Substitutions in a minibinder against ribosomal protein uS9

The target is small ribosomal subunit protein uS9.

Target sequence: MAENQNYGTGRRKSSSARVFIKPGSGKIVINQRELDVYFGRETSRMIVRQPLELVELTDKLDLYVTVKGGGISGQAGAIRHGITRALIEYDETLRPALRAAGFVTRDARRVERKKIGLHKARRRPQYSKR

Starting binder sequence: SLSREEQIEMLRMYIRIVRAELRRQLSGEEEEEEEEEEEYDYFTPEENREAIREWAAELRELEAQ

Folding the sequences together gives this model.
Amino acid sequence: MAENQNYGTGRRKSSSARVFIKPGSGKIVINQRELDVYFGRETSRMIVRQPLELVELTDKLDLYVTVKGGGISGQAGAIRHGITRALIEYDETLRPALRAAGFVTRDARRVERKKIGLHKARRRPQYSKR
Amino acid sequence: SLSREEQIEMLRMYIRIVRAELRRQLSGEEEEEEEEEEEYDYFTPEENREAIREWAAELRELEAQ
């Protein structure tokens, strides 16, 4: 059982991201580069930081991210989704705030199953009980 | 900006965590009904295998320095 390490994934457009968190001092590393080096645009950096700032954990966790595919804006969105999911795994009580801010929402175009805005009948993986 | 040792530790963490995820995926127990609240984007087993292969190669190169 790996302690103090949490994992979340996210996708946005053709971008995909894996987010690994552990206790730390606020380091954010993306594809082996610092956040400020990886994303030259302030808006992309802001998008990545939003979930951490919302739950006030910016200086408590270190984040390690791998991301590929898509453009810069898609990558930033994918990373934000991955961070949000990793944070929820880290502390389930954060879910309501993260959901209210809209960071949990996935792209509705992922699968062609939409039918007049119905939000049920989706399948999801669950924690293994093995 | 990560040191060589930090990169090695990072890659080891990546491989360990994603291997555990891959093992759960291959166990065949992924069907579960939950309230429609959130939807998660998961990587396929093939995508996870590829990532592990790439990280392992990178790790070997770093360890050979």

All structures and outcomes here are computed predictions, untested by experiment.

Carrying Ser27→Glu, Glu38→Gln and Phe43→Glu, the binder is predicted to attach far less firmly. In the binder's loop, Phe43 lies across target Thr9, Ser16, Ala17 and Arg18, of which glutamate keeps only Arg18. Position 38 loses its salt bridge to target Arg95, while position 27 makes no lasting contact either way. Losing the broad ring is a plausible cause, though not an isolated one. The starting sequence remains the working design.

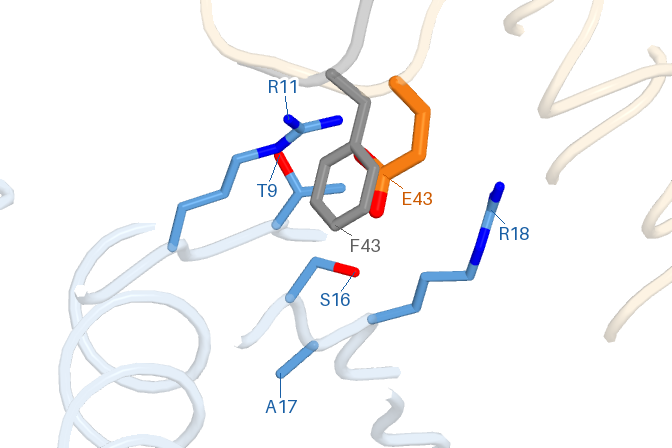
Phe43→Glu near target Thr9, Ser16, Ala17 and Arg18, with the old side chain gray, the new one orange and target residues blue. These views use one predicted model apiece and draw its polar contacts as dashes; the text follows the consensus of the predictions, so the two can differ.

With Tyr14→Phe, the mutant is expected to outperform the working design. Either ring, on the binder's first helix, rests against target Phe20, Tyr64 and Thr66. Only a hydroxyl is removed, so this largely aromatic patch may prefer a less polar partner, although the binder also shifts and its Tyr42 gains a hydrogen bond to target Arg85. Phe14 is carried forward.

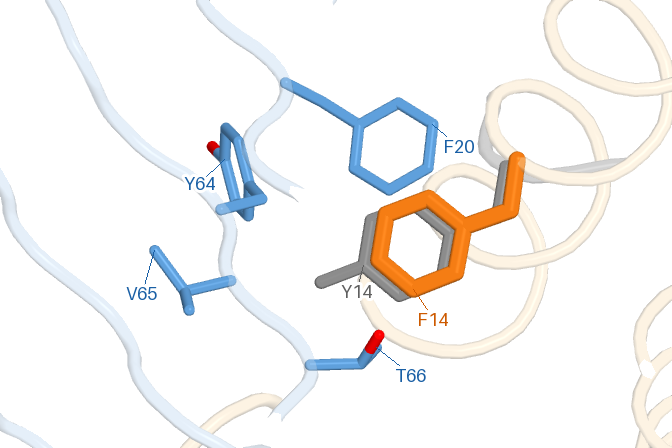
Tyr14→Phe beside target Phe20, Tyr64 and Thr66.

Together, Glu34→Trp, Tyr42→Glu and Ala51→Tyr greatly reduce predicted binding. Binder position 42 trades its hold on target Arg85 for a salt bridge to target Arg123. Trp34 now meets target Arg85 and Tyr51 meets target Arg18 and Lys68, but binder Arg16 loses its hydrogen bond to target Gln5. New contacts, it seems, need not repay those they displace.

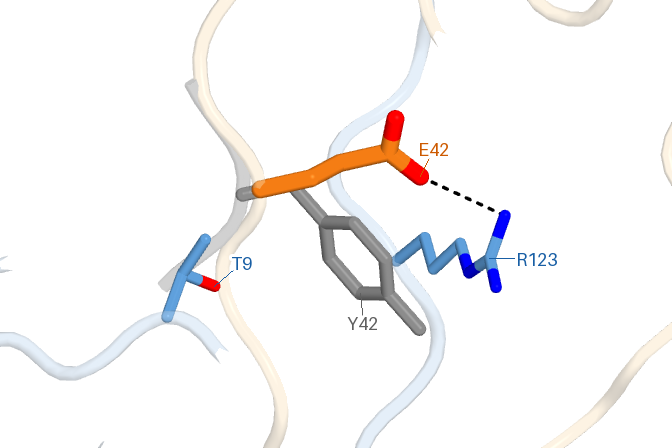
Tyr42→Glu with target Thr9 and Arg123, the old binder overlaid on the new pose.

What Phe14→Met, Arg19→Met and Asp41→Glu produce is weaker modelled binding. Met14 loses target Tyr64, and loop position 41 exchanges a backbone hydrogen bond to target Thr9 for a salt bridge to target Arg11. Either change could matter, whereas position 19 has no stable partner before or after.

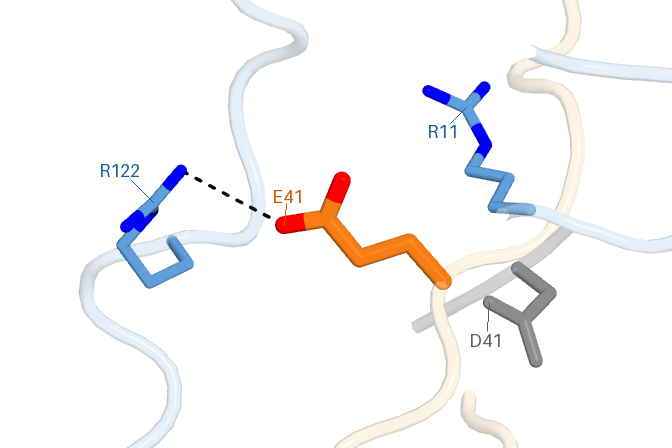
Asp41→Glu with target Arg11 and Arg122, the old binder overlaid on the new pose.

Carrying Met10→Leu, Arg16→Leu and Val18→Tyr, the binder is expected to hold far less firmly. In the working design, Met10 touches target Gln32 and Tyr64, Arg16 hydrogen-bonds to target Gln5, and Val18 sits against target Tyr7 and Phe20. A leucine side chain cannot make that bond, and tyrosine may crowd valine's space, but the mutant cannot be placed reliably, so these are guesses.

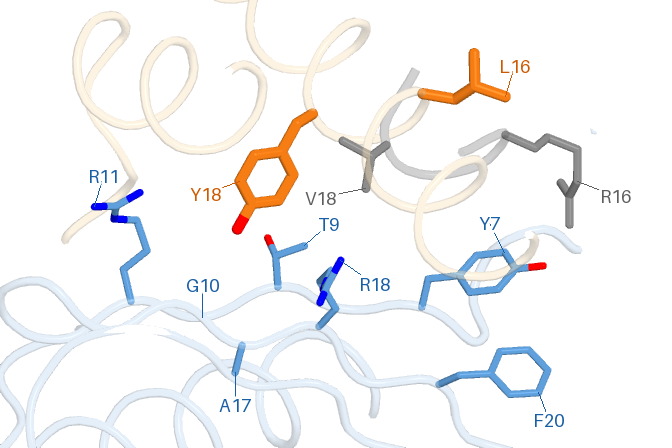
Val18→Tyr and Arg16→Leu with target Tyr7, Thr9, Arg18 and Phe20.

If Tyr40→Glu goes ahead, the working design remains the better predicted binder. Tyr40, in the loop, only grazes target Arg11 and Arg124. Glutamate settles against target Arg85, while binder Tyr42 loses its hydrogen bond to that arginine. Adding an acid near arginines looks attractive, but here it may disturb a neighbour.

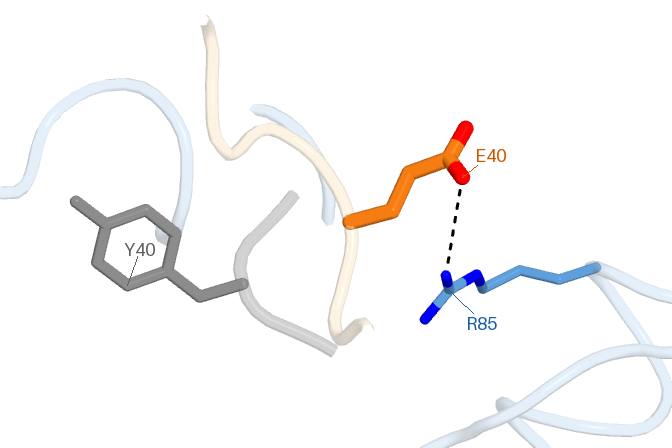
Tyr40→Glu with target Arg85, the old binder overlaid on the new pose.

In this binder, Asp41→Thr leaves predicted binding about the same. Threonine keeps the backbone hydrogen bond to target Thr9, touches target His81 and hydrogen-bonds to target Arg85. A short polar residue thus seems able to replace the acid, but with no clear gain, Asp41 stays.

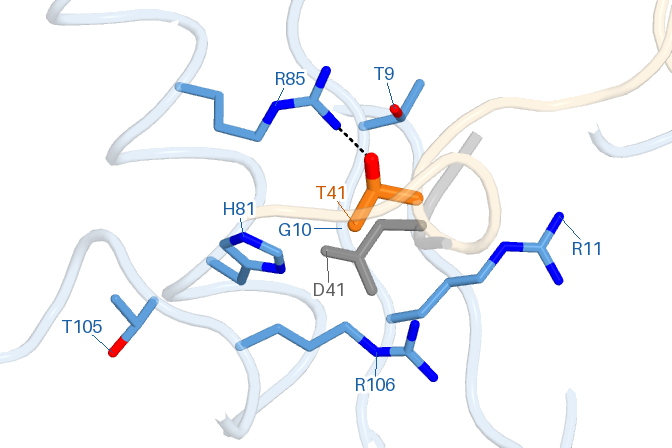
Asp41→Thr among target Thr9, His81 and Arg85.

The result of Phe14→Met, Ser27→Ala and Asp41→Glu is weaker computed binding. Met14 again misses target Tyr64, and Glu41 leans on target Arg11 without the bond to target Thr9. Binder Tyr42 also loses its hydrogen bond to target Arg85. Position 27 stays out of steady contact, so suspicion falls on the other two substitutions.

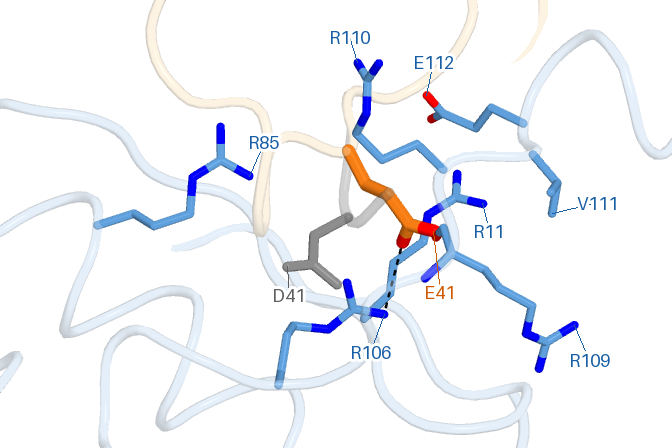
Asp41→Glu with target Arg11, Arg85 and Arg106.

With Phe14→Lys, Asp41→Glu and Ala57→Ser, the binder is predicted to attach much less firmly. Lys14 retains target Phe20 and hydrogen-bonds to target Thr66, but loses target Tyr64. Glu41 keeps the backbone bond to target Thr9 and pairs with target Arg85, while Ser57 has no regular partner. A charge in the aromatic patch is the likeliest cost.

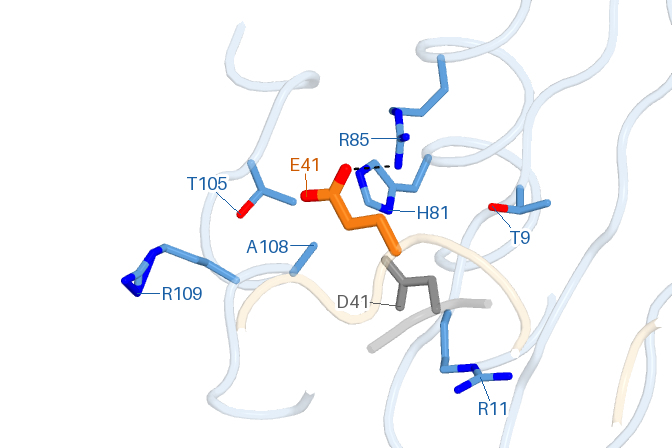
Asp41→Glu near target Thr9, His81 and Arg85.

If Arg16→Ala, Asn48→Gln and Ala51→Val are introduced, the working design is expected to be the better binder by far. Its Arg16 and Asn48 hydrogen-bond to target Gln5 and Arg18 respectively, and Ala51 brushes that same arginine. Removing one polar side chain and lengthening the other could break both bonds, but the mutant's position is too uncertain to tell.

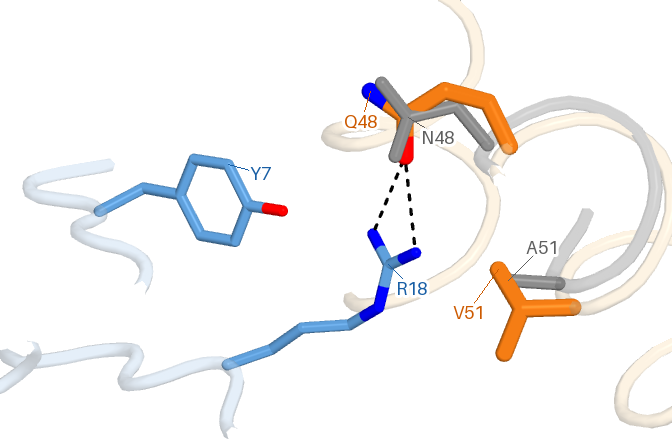
Asn48→Gln and Ala51→Val with target Tyr7 and Arg18.

In combination, Met10→Tyr, Glu47→Tyr and Asn48→Lys sharply reduce predicted binding. The binder's second helix loses the acid that pairs with target Arg11 and gains a positive charge where Asn48 meets target Arg18. Tyr10 also adds bulk near target Gln32 and Tyr64. Repulsion and crowding are both plausible, though no dependable arrangement of the complex emerges.

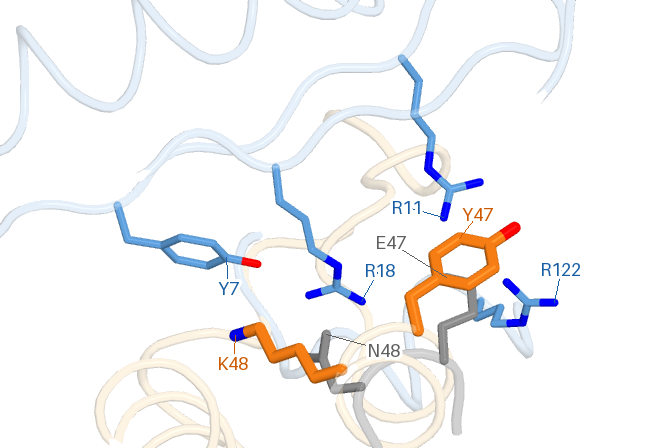
Glu47→Tyr and Asn48→Lys with target Arg11 and Arg18, the mutant overlaid on the earlier design's pose.

What Glu39→Trp produces is essentially unaltered modelled binding. Glu39 has no lasting partner in the working design. Tryptophan lies against target Arg109, and binder Glu38 gains a salt bridge to target Arg85. These added loop contacts do not explain the flat result, and the substitution is not kept.

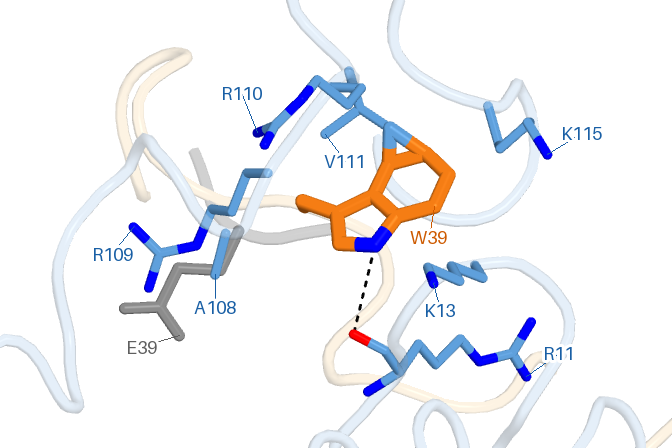
Glu39→Trp near target Ala108, Arg109 and Arg110.

Carrying Phe14→Met, Ile17→Phe and Tyr40→Phe, the binder is predicted to grip far less firmly. Met14 keeps only target Phe20, losing target Tyr64 and Thr66. Phe17 adds target Asn6 and Phe40 reaches target Arg85, apparently without compensating. The larger residue at 17 might unsettle the first helix, but its effect cannot be separated from the others.

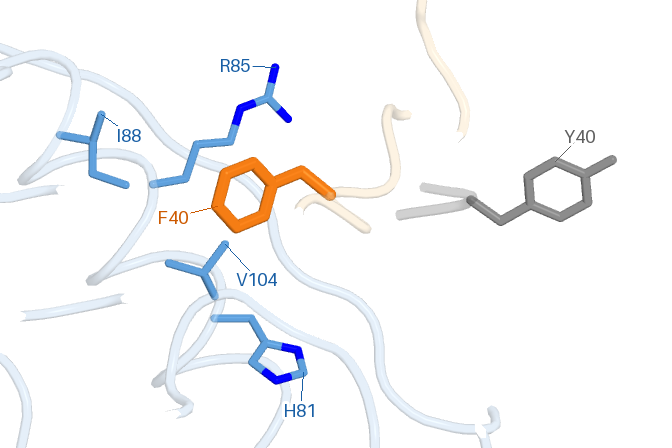
Tyr40→Phe with target His81, Arg85 and Ile88, the old binder overlaid on the new pose.

If Phe14→Met is made alone, the working design is still the better predicted binder. Methionine touches target Phe20 and Thr66 but loses target Tyr64, while binder Trp55 picks up target Thr66. This isolates a cost at position 14 and suggests that hydrophobicity is not enough: a flat ring probably spans the patch better than a flexible chain.

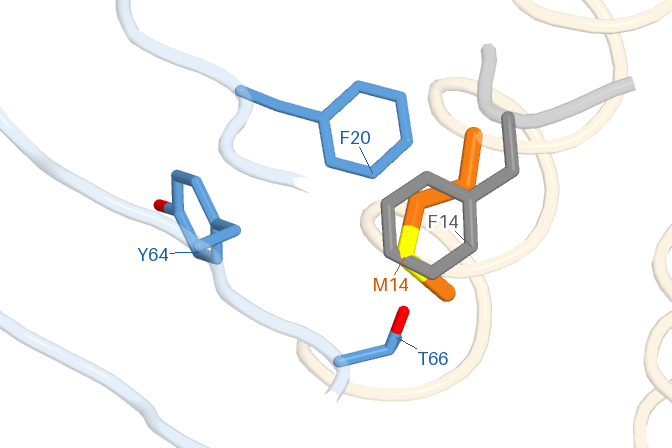
Phe14→Met beside target Phe20, Tyr64 and Thr66.

In this binder, Ile17→Leu, Glu21→Phe and Tyr40→Glu boost predicted binding. Leu17 keeps target Gln5, Tyr7 and Phe20 and adds target Asn6. Phe21 offers target Tyr7 a ring in place of an acid, while Glu40 only skims target Arg11 and Arg106. As the binder shifts, its Met13 gains target Lys22 and its Trp55 gains target Phe20. Since Tyr40→Glu alone is unfavorable, the helix substitutions probably supply the benefit, though neither is tested singly. All three enter the working design.

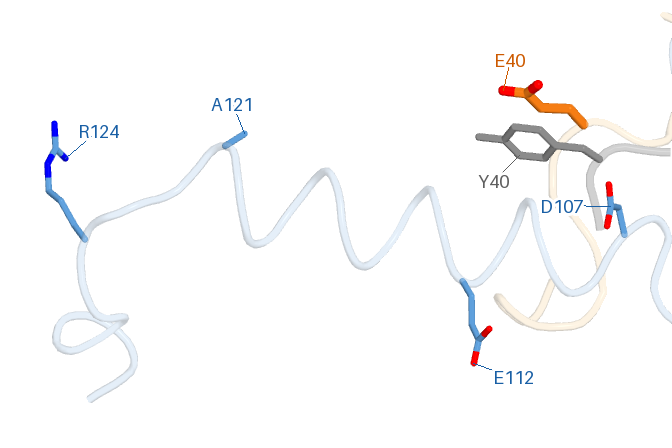
Tyr40→Glu with target Asp107, Glu112, Ala121 and Arg124.

What Met13→Phe, Phe14→Met and Asp41→Ser produce is weaker computed binding. Phe13 gains target Ile21 but loses target Gln5, as do binder Arg16 and Leu17, and Met14 again lacks target Tyr64. In the working design, Asp41 now forms salt bridges with target Arg85 and Arg106, which serine's hydrogen bonds may not replace. Met14 is already a known liability, so the others' share is unclear.

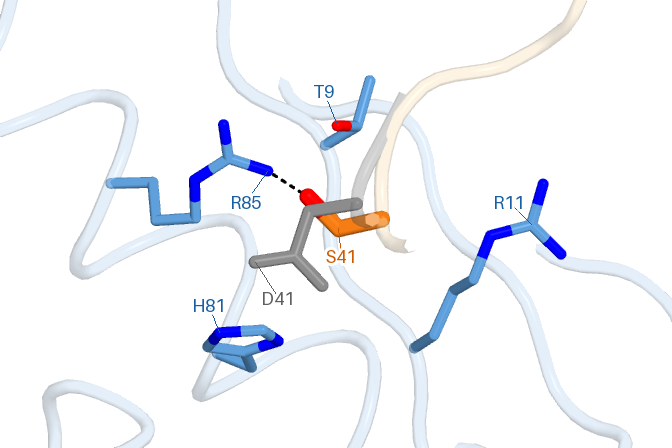
Asp41→Ser with target Thr9, Arg11 and Arg85, the old binder overlaid on the new pose.

Bearing Leu17→Ala, Asp41→Glu and Glu58→Ser, the binder is expected to attach much more weakly. Small Ala17 reaches only target Phe20, Glu41 retains only a salt bridge to target Arg85, and Ser58 gives up a faint touch on target Gln32. Thinning the helix and loop contacts together probably explains the large drop.

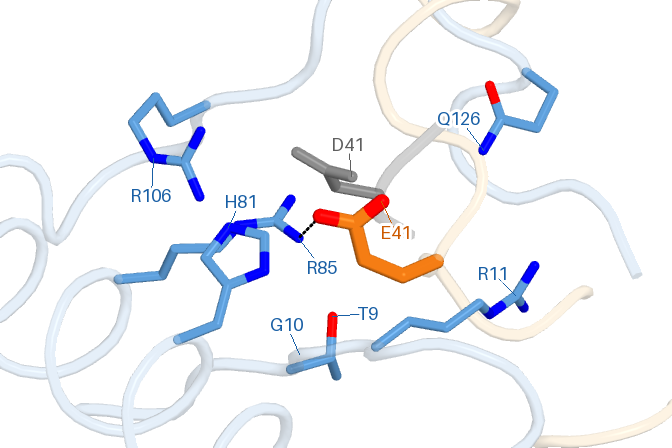
Asp41→Glu among target Thr9, His81, Arg85 and Arg106.

If Asp41→Glu goes ahead by itself, the working design is predicted to remain the stronger binder. Glutamate forms salt bridges with target Arg11 and Arg106, but loses target His81, the bridge to target Arg85 and the backbone hydrogen bonds to target Thr9 and Arg85. The charge is unchanged, so the extra methylene probably spoils the loop's fit.

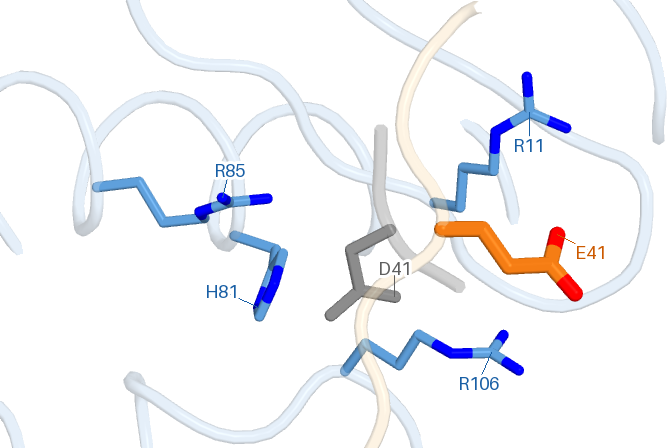
Asp41→Glu with target Arg11, His81, Arg85 and Arg106.

Together, Leu17→Ile, Glu34→Met and Glu36→Asn reduce modelled binding. Ile17 keeps target Tyr7 and Phe20 but loses target Gln5 and Asn6, and binder Met13 and Arg16 also let go of that glutamine. Loop positions 34 and 36 have little contact to lose, which points tentatively to leucine's shape fitting better than that of its isomer.

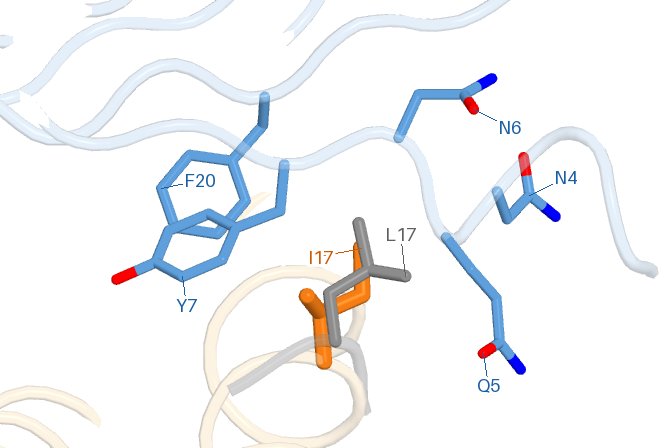
Leu17→Ile beside target Gln5, Asn6, Tyr7 and Phe20.

The best design overall carries Tyr14→Phe, Ile17→Leu, Glu21→Phe and Tyr40→Glu. It is predicted to bind far better than the start, with a confidently modelled interface.

Final sequence: SLSREEQIEMLRMFIRLVRAFLRRQLSGEEEEEEEEEEEEDYFTPEENREAIREWAAELRELEAQ

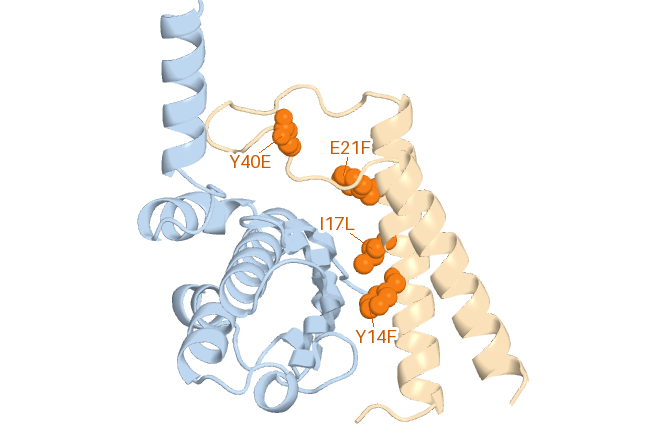
The whole final complex, with the target pale blue, the binder pale orange and side chains that differ from the start as orange spheres.

For this target, the predictions favor a hydrophobic helix face against target Tyr7, Phe20 and Tyr64. The clearest preference is at binder position 14, where phenylalanine beats tyrosine and methionine. Binder Leu17 and Phe21 are supported only by combined substitutions, as is keeping Met10, Met13, Val18 and the hydrogen-bonding Arg16.

Against the target's arginine-rich surface, the predictions favor a short polar residue at binder position 41, aspartate or threonine, that preserves the backbone bond to target Thr9. Less directly, they support keeping the binder's aromatic Tyr42 and Phe43, acidic Glu47 facing target Arg11, and neutral Asn48 facing target Arg18. They argue against a flexible or charged chain at 14, glutamate at 41 and, more tentatively, a small residue at 17 or a positive one at 48.